How can a binder grip a surface where greasy leucine and valine side chains lie among charged arginines and aspartates? It has to cover the former while leaving the latter water or a polar partner. Here the surface belongs to a GntR family transcriptional regulator from Actinomycetes, and the binder is a nanobody. All structures and binding effects below are computed, and none is measured.

Target sequence: MDPGTRRIGSTSFGRLLGSWRPPDDRGLATALTDRVRLLVLDGRLPIGTRIPAERELAGTLDVSRTTVATAYEALRAD

Starting nanobody, the first working design: QVQLQESGGGLVQAGGSLRLSCAASGYTISGYSMGWYRQAPGKEREFVAAISSRGDTEYADSVKGRFTISRDNAKNTVYLQMNSLKPEDTAVYYCAALRGLSPDDLYWGQGTQVTVSS

Folding the sequences together gives this model.
Amino acid sequence: MDPGTRRIGSTSFGRLLGSWRPPDDRGLATALTDRVRLLVLDGRLPIGTRIPAERELAGTLDVSRTTVATAYEALRAD
Amino acid sequence: QVQLQESGGGLVQAGGSLRLSCAASGYTISGYSMGWYRQAPGKEREFVAAISSRGDTEYADSVKGRFTISRDNAKNTVYLQMNSLKPEDTAVYYCAALRGLSPDDLYWGQGTQVTVSS
């Protein structure tokens, strides 16, 4: 076990994301992706942190699983 | 290959202004979050500013109100407008690009020196 490896729970991640939704609720997956990237860049989400399962986060954020899945796919850049 | 090239650094008197540029090649920045970092001698690299692909920004407390990050996707370039410069802003400034959450998804430029004299 690597004590430096970090995980964040769904409720904590939701709080960290804060007010991430665009005002018109369009482009939710892009908005979520962008918000996560900002948190990484400014150090609030350490790079390499394991984020919650798609189903769990979708429930916490009250968005579709497809929205979260699309965001997670963009964040896995391959 | 992704490459980031900073420019616009130099020597400036306290209270002055500089505009840094970061030109990207090997990819299109429109889908990336971009950031500026700096490293002063004997100190760790620290966050300065970031901008998302949609234009949302974040700033370190030490530069809020003085620095402005912006992007020009048509020119594939990110800027840092630095106003009211102070000697403590003296550092090498690095541009960074983030695609994903892995350390391998973070790309760095070579840096540009900013020196603020009193």

Numbering runs sequentially along each chain rather than by an antibody scheme.

Problem: What follows from S33W in CDR1, I51H in CDR2 and P103Y in CDR3?

Solution: Predicted binding is much weaker. Binder S33 rests against target R37, while the other two sites only graze the target. Tryptophan may crowd R37, but the mutant has no reliable pose to single out a cause.

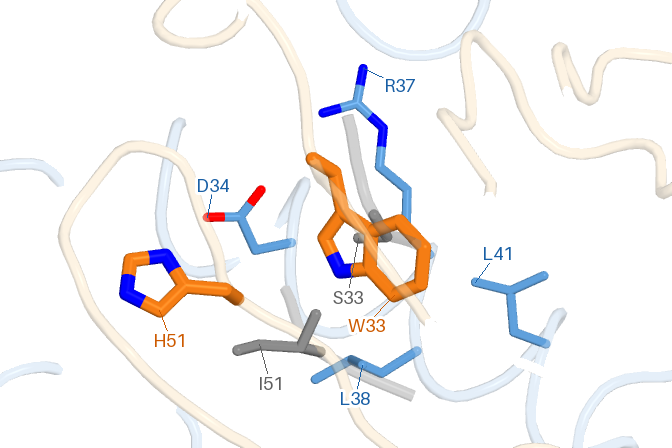
S33W and I51H near target D34, R37 and L38, with old side chains gray, new ones orange and target residues blue. The close-ups each come from a single predicted structure, whose polar contacts are dashed; a bond that most other predictions lack is treated as absent in the text.

Problem: How does S33W fare alongside G100A and D105T in CDR3?

Solution: The calculation strongly disfavors it and cannot place the nanobody confidently. Binder G100 and D105 originally skim target L75 and A77. Suspicion falls on the recurring tryptophan, although it is never tested alone.

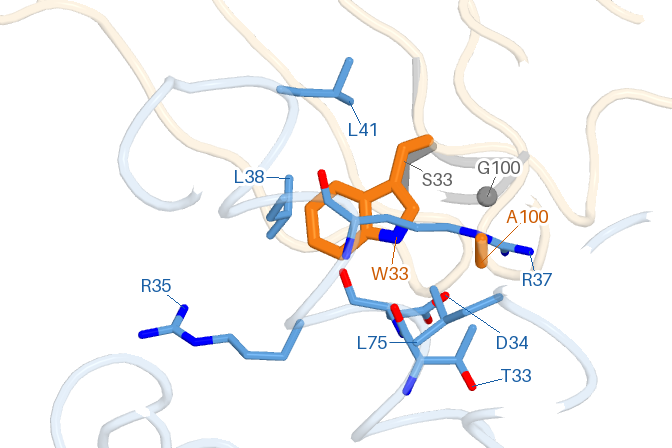
S33W and G100A, overlaid on the earlier pose, with target R37, L41 and L75.

Problem: What does L106K do at the end of CDR3?

Solution: It is predicted to be damaging. Binder L106 lies against target I47, and the pose becomes uncertain with lysine. A charged side chain is probably a poor partner for that nonpolar surface.

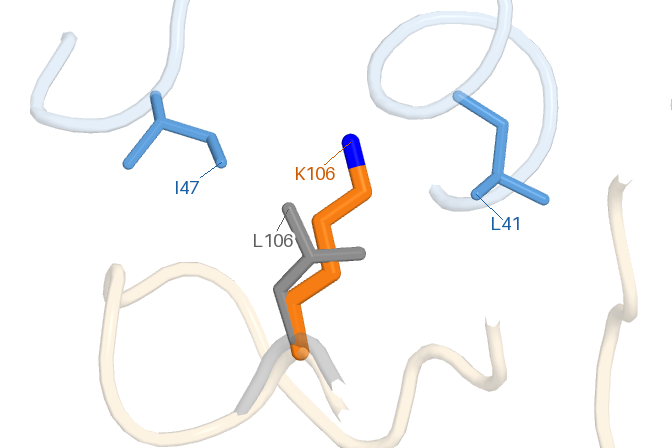
L106K with target L41 and I47.

Problem: What if three consecutive CDR2 residues change, through I51L, S52L and S53H?

Solution: By the model, this mutant is far less likely to bind. Binder S52 nestles against target D34 and L38, and S53 hydrogen-bonds to D34. No clear pose remains, perhaps because larger residues cannot fit where the serines sit.

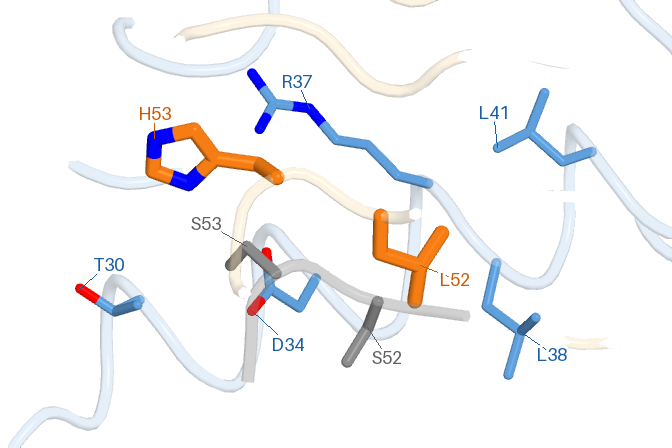
S52L and S53H with target D34, R37 and L38.

Problem: How do T28S and Y32F in CDR1 combine with D104S in CDR3?

Solution: Predicted binding is stronger, and all three enter the working design. The contacts do not explain why. Binder positions 28 and 104 have no persistent partner before or after, and either ring at 32 only brushes target R37.

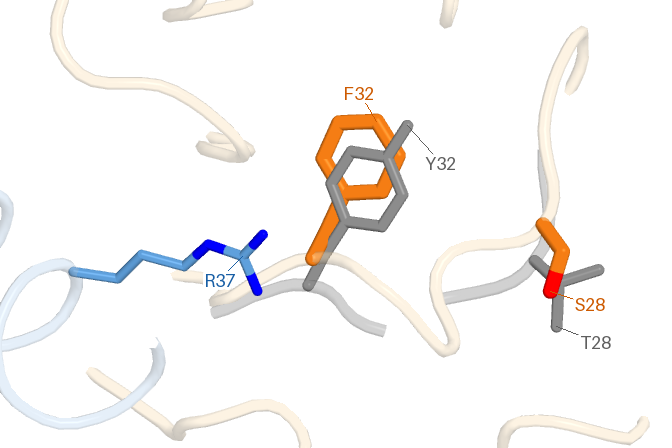
Y32F and T28S with target R37.

Problem: What comes of reversing a CDR2 charge with R54D?

Solution: The mutation is predicted to be very damaging. Binder R54 lies along target T30, A31 and D34, with its backbone hydrogen-bonded to D34. Aspartate leaves the pose unresolved, plausibly because it repels D34.

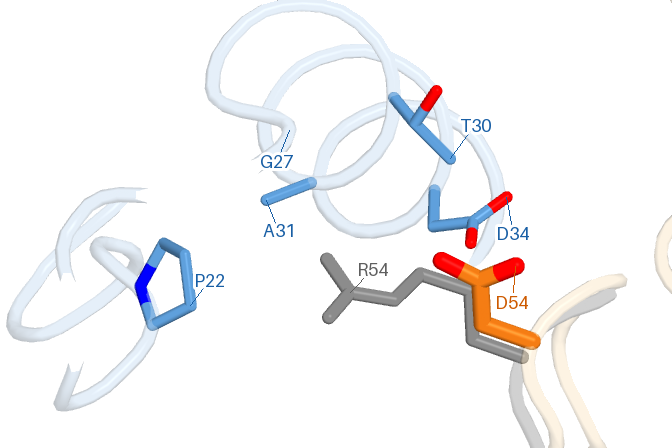
R54D with target T30, A31 and D34.

Problem: What about one mutation in each CDR, namely G31Y, R54I and G100I?

Solution: The set is strongly disfavored by the calculation. In the working design, the G31 backbone bonds to target R37, R54 meets target D34, and G100 grazes target L75. Bulk replacing the glycines may distort the loops, though without a dependable pose the blame cannot be divided.

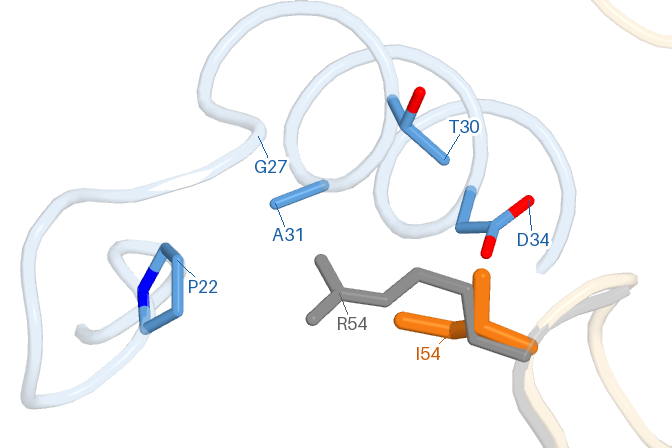
R54I, overlaid on the earlier pose, with target T30, A31 and D34.

Problem: How does CDR2 respond to S53R?

Solution: Predicted binding is weaker. The serine's hydrogen bond to target D34 becomes a salt bridge, but the arginine also approaches positively charged target R37, and binder R54 loses its backbone bond to D34. Those costs apparently outweigh the new ion pair.

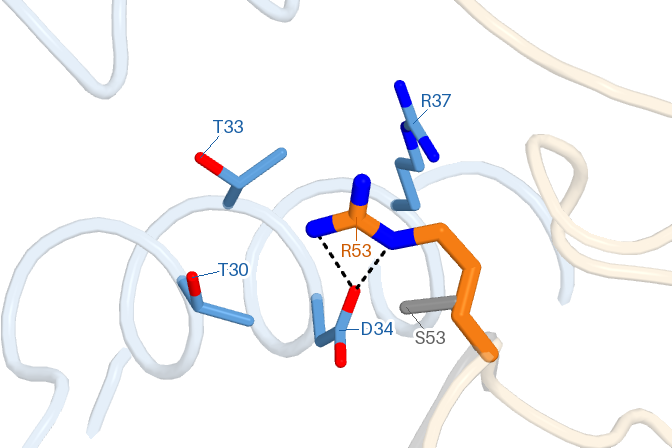
S53R with target D34 and R37.

Problem: What does S53L do at the same position?

Solution: The model makes this mutant less likely to bind. Leucine leans on target R37 but gives up the hydrogen bond to D34. Both single mutations suggest that a small polar residue suits this spot.

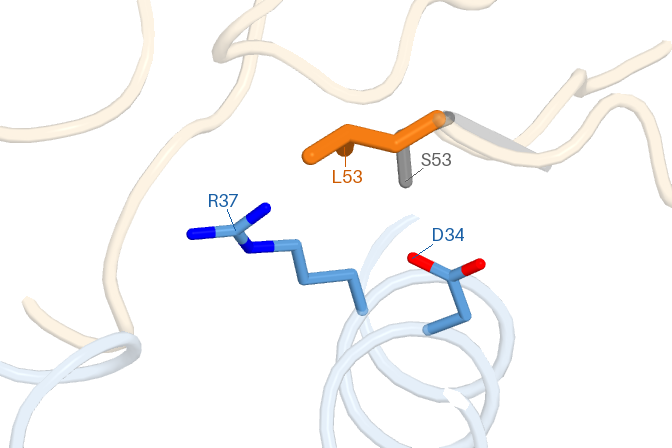
S53L with target D34 and R37.

Problem: What results from G31L in CDR1 with P103D and D105L in CDR3?

Solution: Binding is predicted to be much weaker. Beforehand, binder G31 bonds to target R37, P103 lightly meets target I47 and G48, and D105 skirts target L75, A77 and D78. The mutant has no settled pose. Charge beside nonpolar I47 is one possible cause.

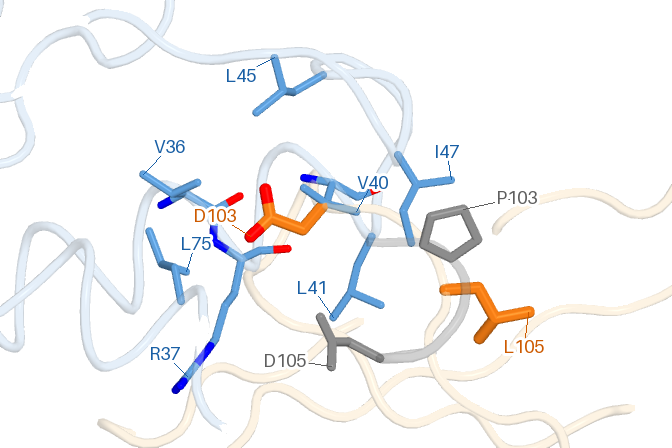
P103D and D105L, overlaid on the earlier pose, with target V40, I47 and L75.

Problem: What happens when L101G removes a CDR3 side chain?

Solution: The mutation is predicted to be advantageous and joins the working design. Position 101 loses its packing against target V36, I51 and L75 and its backbone bond to G48, keeping the one to L75. Binder P103 now presses on target V40 and P46, G100 replaces G31 in bonding to target R37, and L106 leaves target I47. Glycine's flexibility may let the loop resettle in a way that repays the losses.

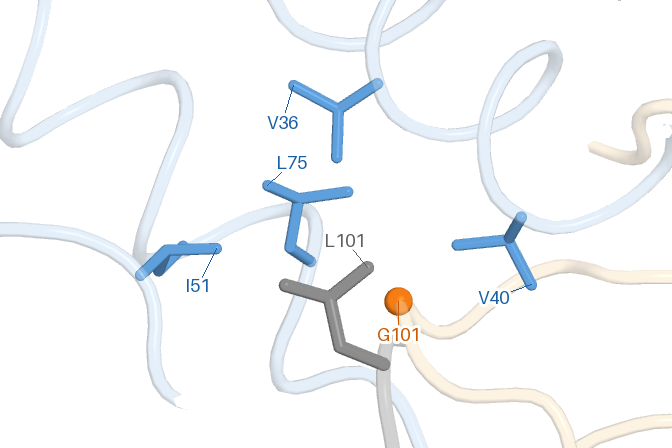
L101G with target V36, V40, I51 and L75.

Problem: How does this CDR3 take G100L, P103D and L106I?

Solution: The calculation disfavors them heavily and finds no trustworthy pose. Leucine could disturb binder G100's backbone bond to target R37, while aspartate puts charge where P103 meets target V40, P46 and I47. Binder L106 has only slight contact with target L41 to lose. No mutation is isolated.

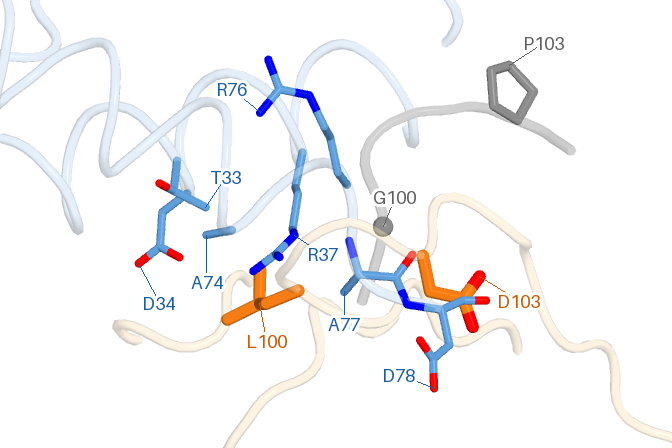
G100L and P103D, overlaid on the earlier pose, with target R37, A74 and R76.

Problem: What is the joint effect of S33G in CDR1, R54S in CDR2 and the reversion G101L?

Solution: Predicted binding is stronger, and this becomes the working design. Binder G33 eases away from target R37. S54 gives up arginine's packing but keeps the backbone bond to target D34 and adds a side-chain one. L101 regains target G48, I51 and L75 contacts, and binder G31 and L106 recover theirs as the gains at G100 and P103 vanish. Since restoring leucine merely undoes an earlier step, S33G and R54S appear helpful as a pair, in unknown shares.

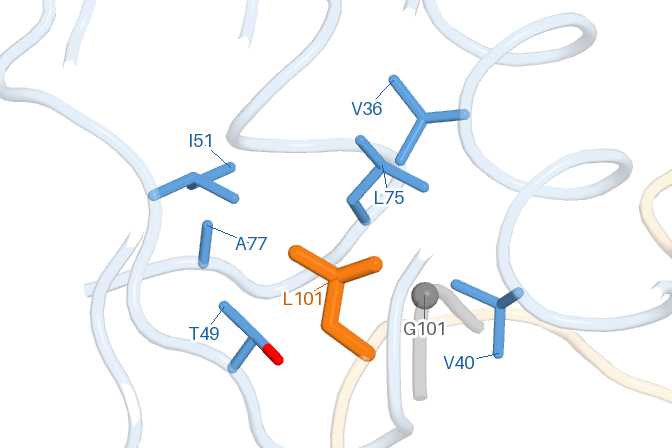
G101L with target V36, I51 and L75.

Problem: What does G31T do in CDR1?

Solution: It is predicted to be tolerated, with no clear gain, so the working design keeps glycine. The hydrogen bond to target R37 persists, presumably because it uses the backbone and threonine fits alongside.

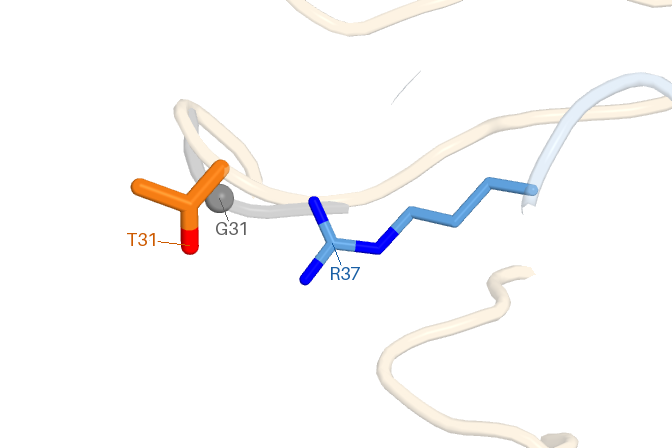
G31T with target R37.

Problem: How does L98E fare near the start of CDR3?

Solution: The mutant is far less likely to bind, by the model. Binder L98 sits against target R37, V40 and L41, and glutamate yields no convincing pose. Burying charge against V40 and L41 probably costs more than pairing with R37 could return.

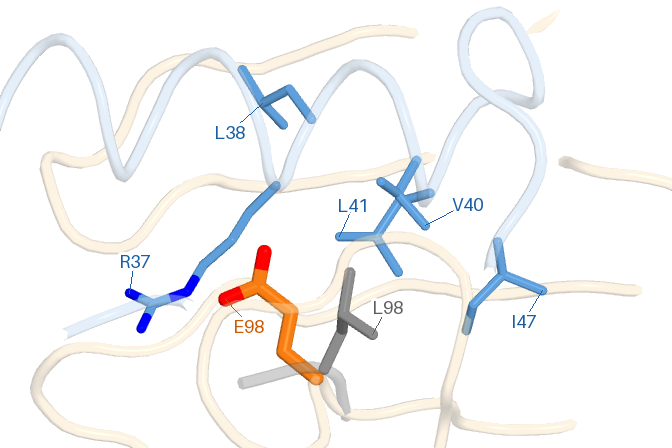
L98E, overlaid on the earlier pose, with target R37, V40 and L41.

Problem: What follows from S52D in CDR2 with L98M and L101A in CDR3?

Solution: The combination is predicted to be severely damaging, and its pose is uncertain. Aspartate may repel target D34, methionine may fit target V40 and L41 less snugly, and alanine offers little to target I51 and L75. Their effects cannot be separated, and the earlier L101G result cautions against blaming the shortened side chain.

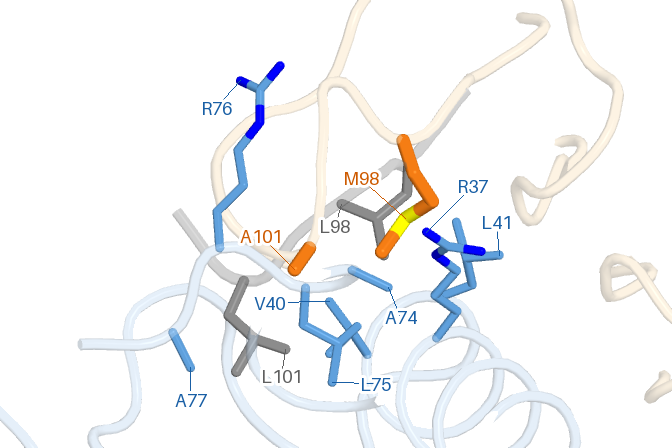
L101A and L98M, overlaid on the earlier pose, with target V40, L41 and L75.

The best design overall carries T28S, Y32F, S33G, R54S and D104S. Its predicted binding is much stronger than that of the starting nanobody, and its interface is modelled with confidence.

Final sequence: QVQLQESGGGLVQAGGSLRLSCAASGYSISGFGMGWYRQAPGKEREFVAAISSSGDTEYADSVKGRFTISRDNAKNTVYLQMNSLKPEDTAVYYCAALRGLSPSDLYWGQGTQVTVSS

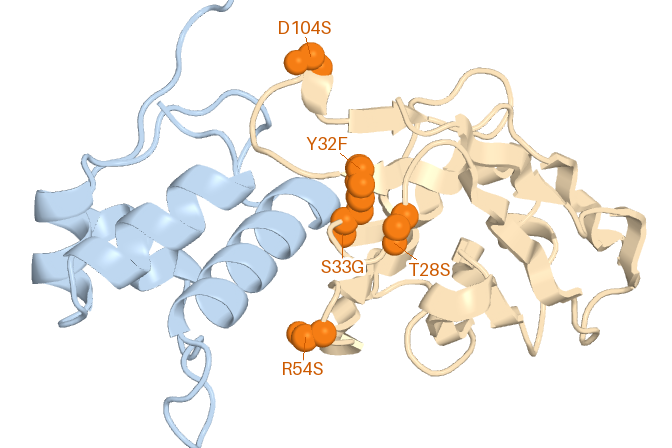
The final complex, with the target pale blue, the binder pale orange and side chains that differ from the start as orange spheres.

The predictions favor nonpolar cover for the target's nonpolar patch, with binder L98 on V40 and L41, and L106 on I47. Binder Y37, F47 and A50 also surround target L41, while E58 forms salt bridges with target R35 and R44, and D105 with target R76, though none of these five is tested alone. Position 101 bonds to the backbone of target L75 as either leucine or glycine.

Near target D34 and R37, the model prefers small, neutral residues: serines at binder positions 52 to 54, glycine or serine at 33, and glycine or threonine at 31. It disfavors glutamate at 98, lysine at 106, aspartate at 54 and large side chains at 53. Bulk at 33 or 100 and aspartate at 103 also look unpromising, on evidence from combined mutations only.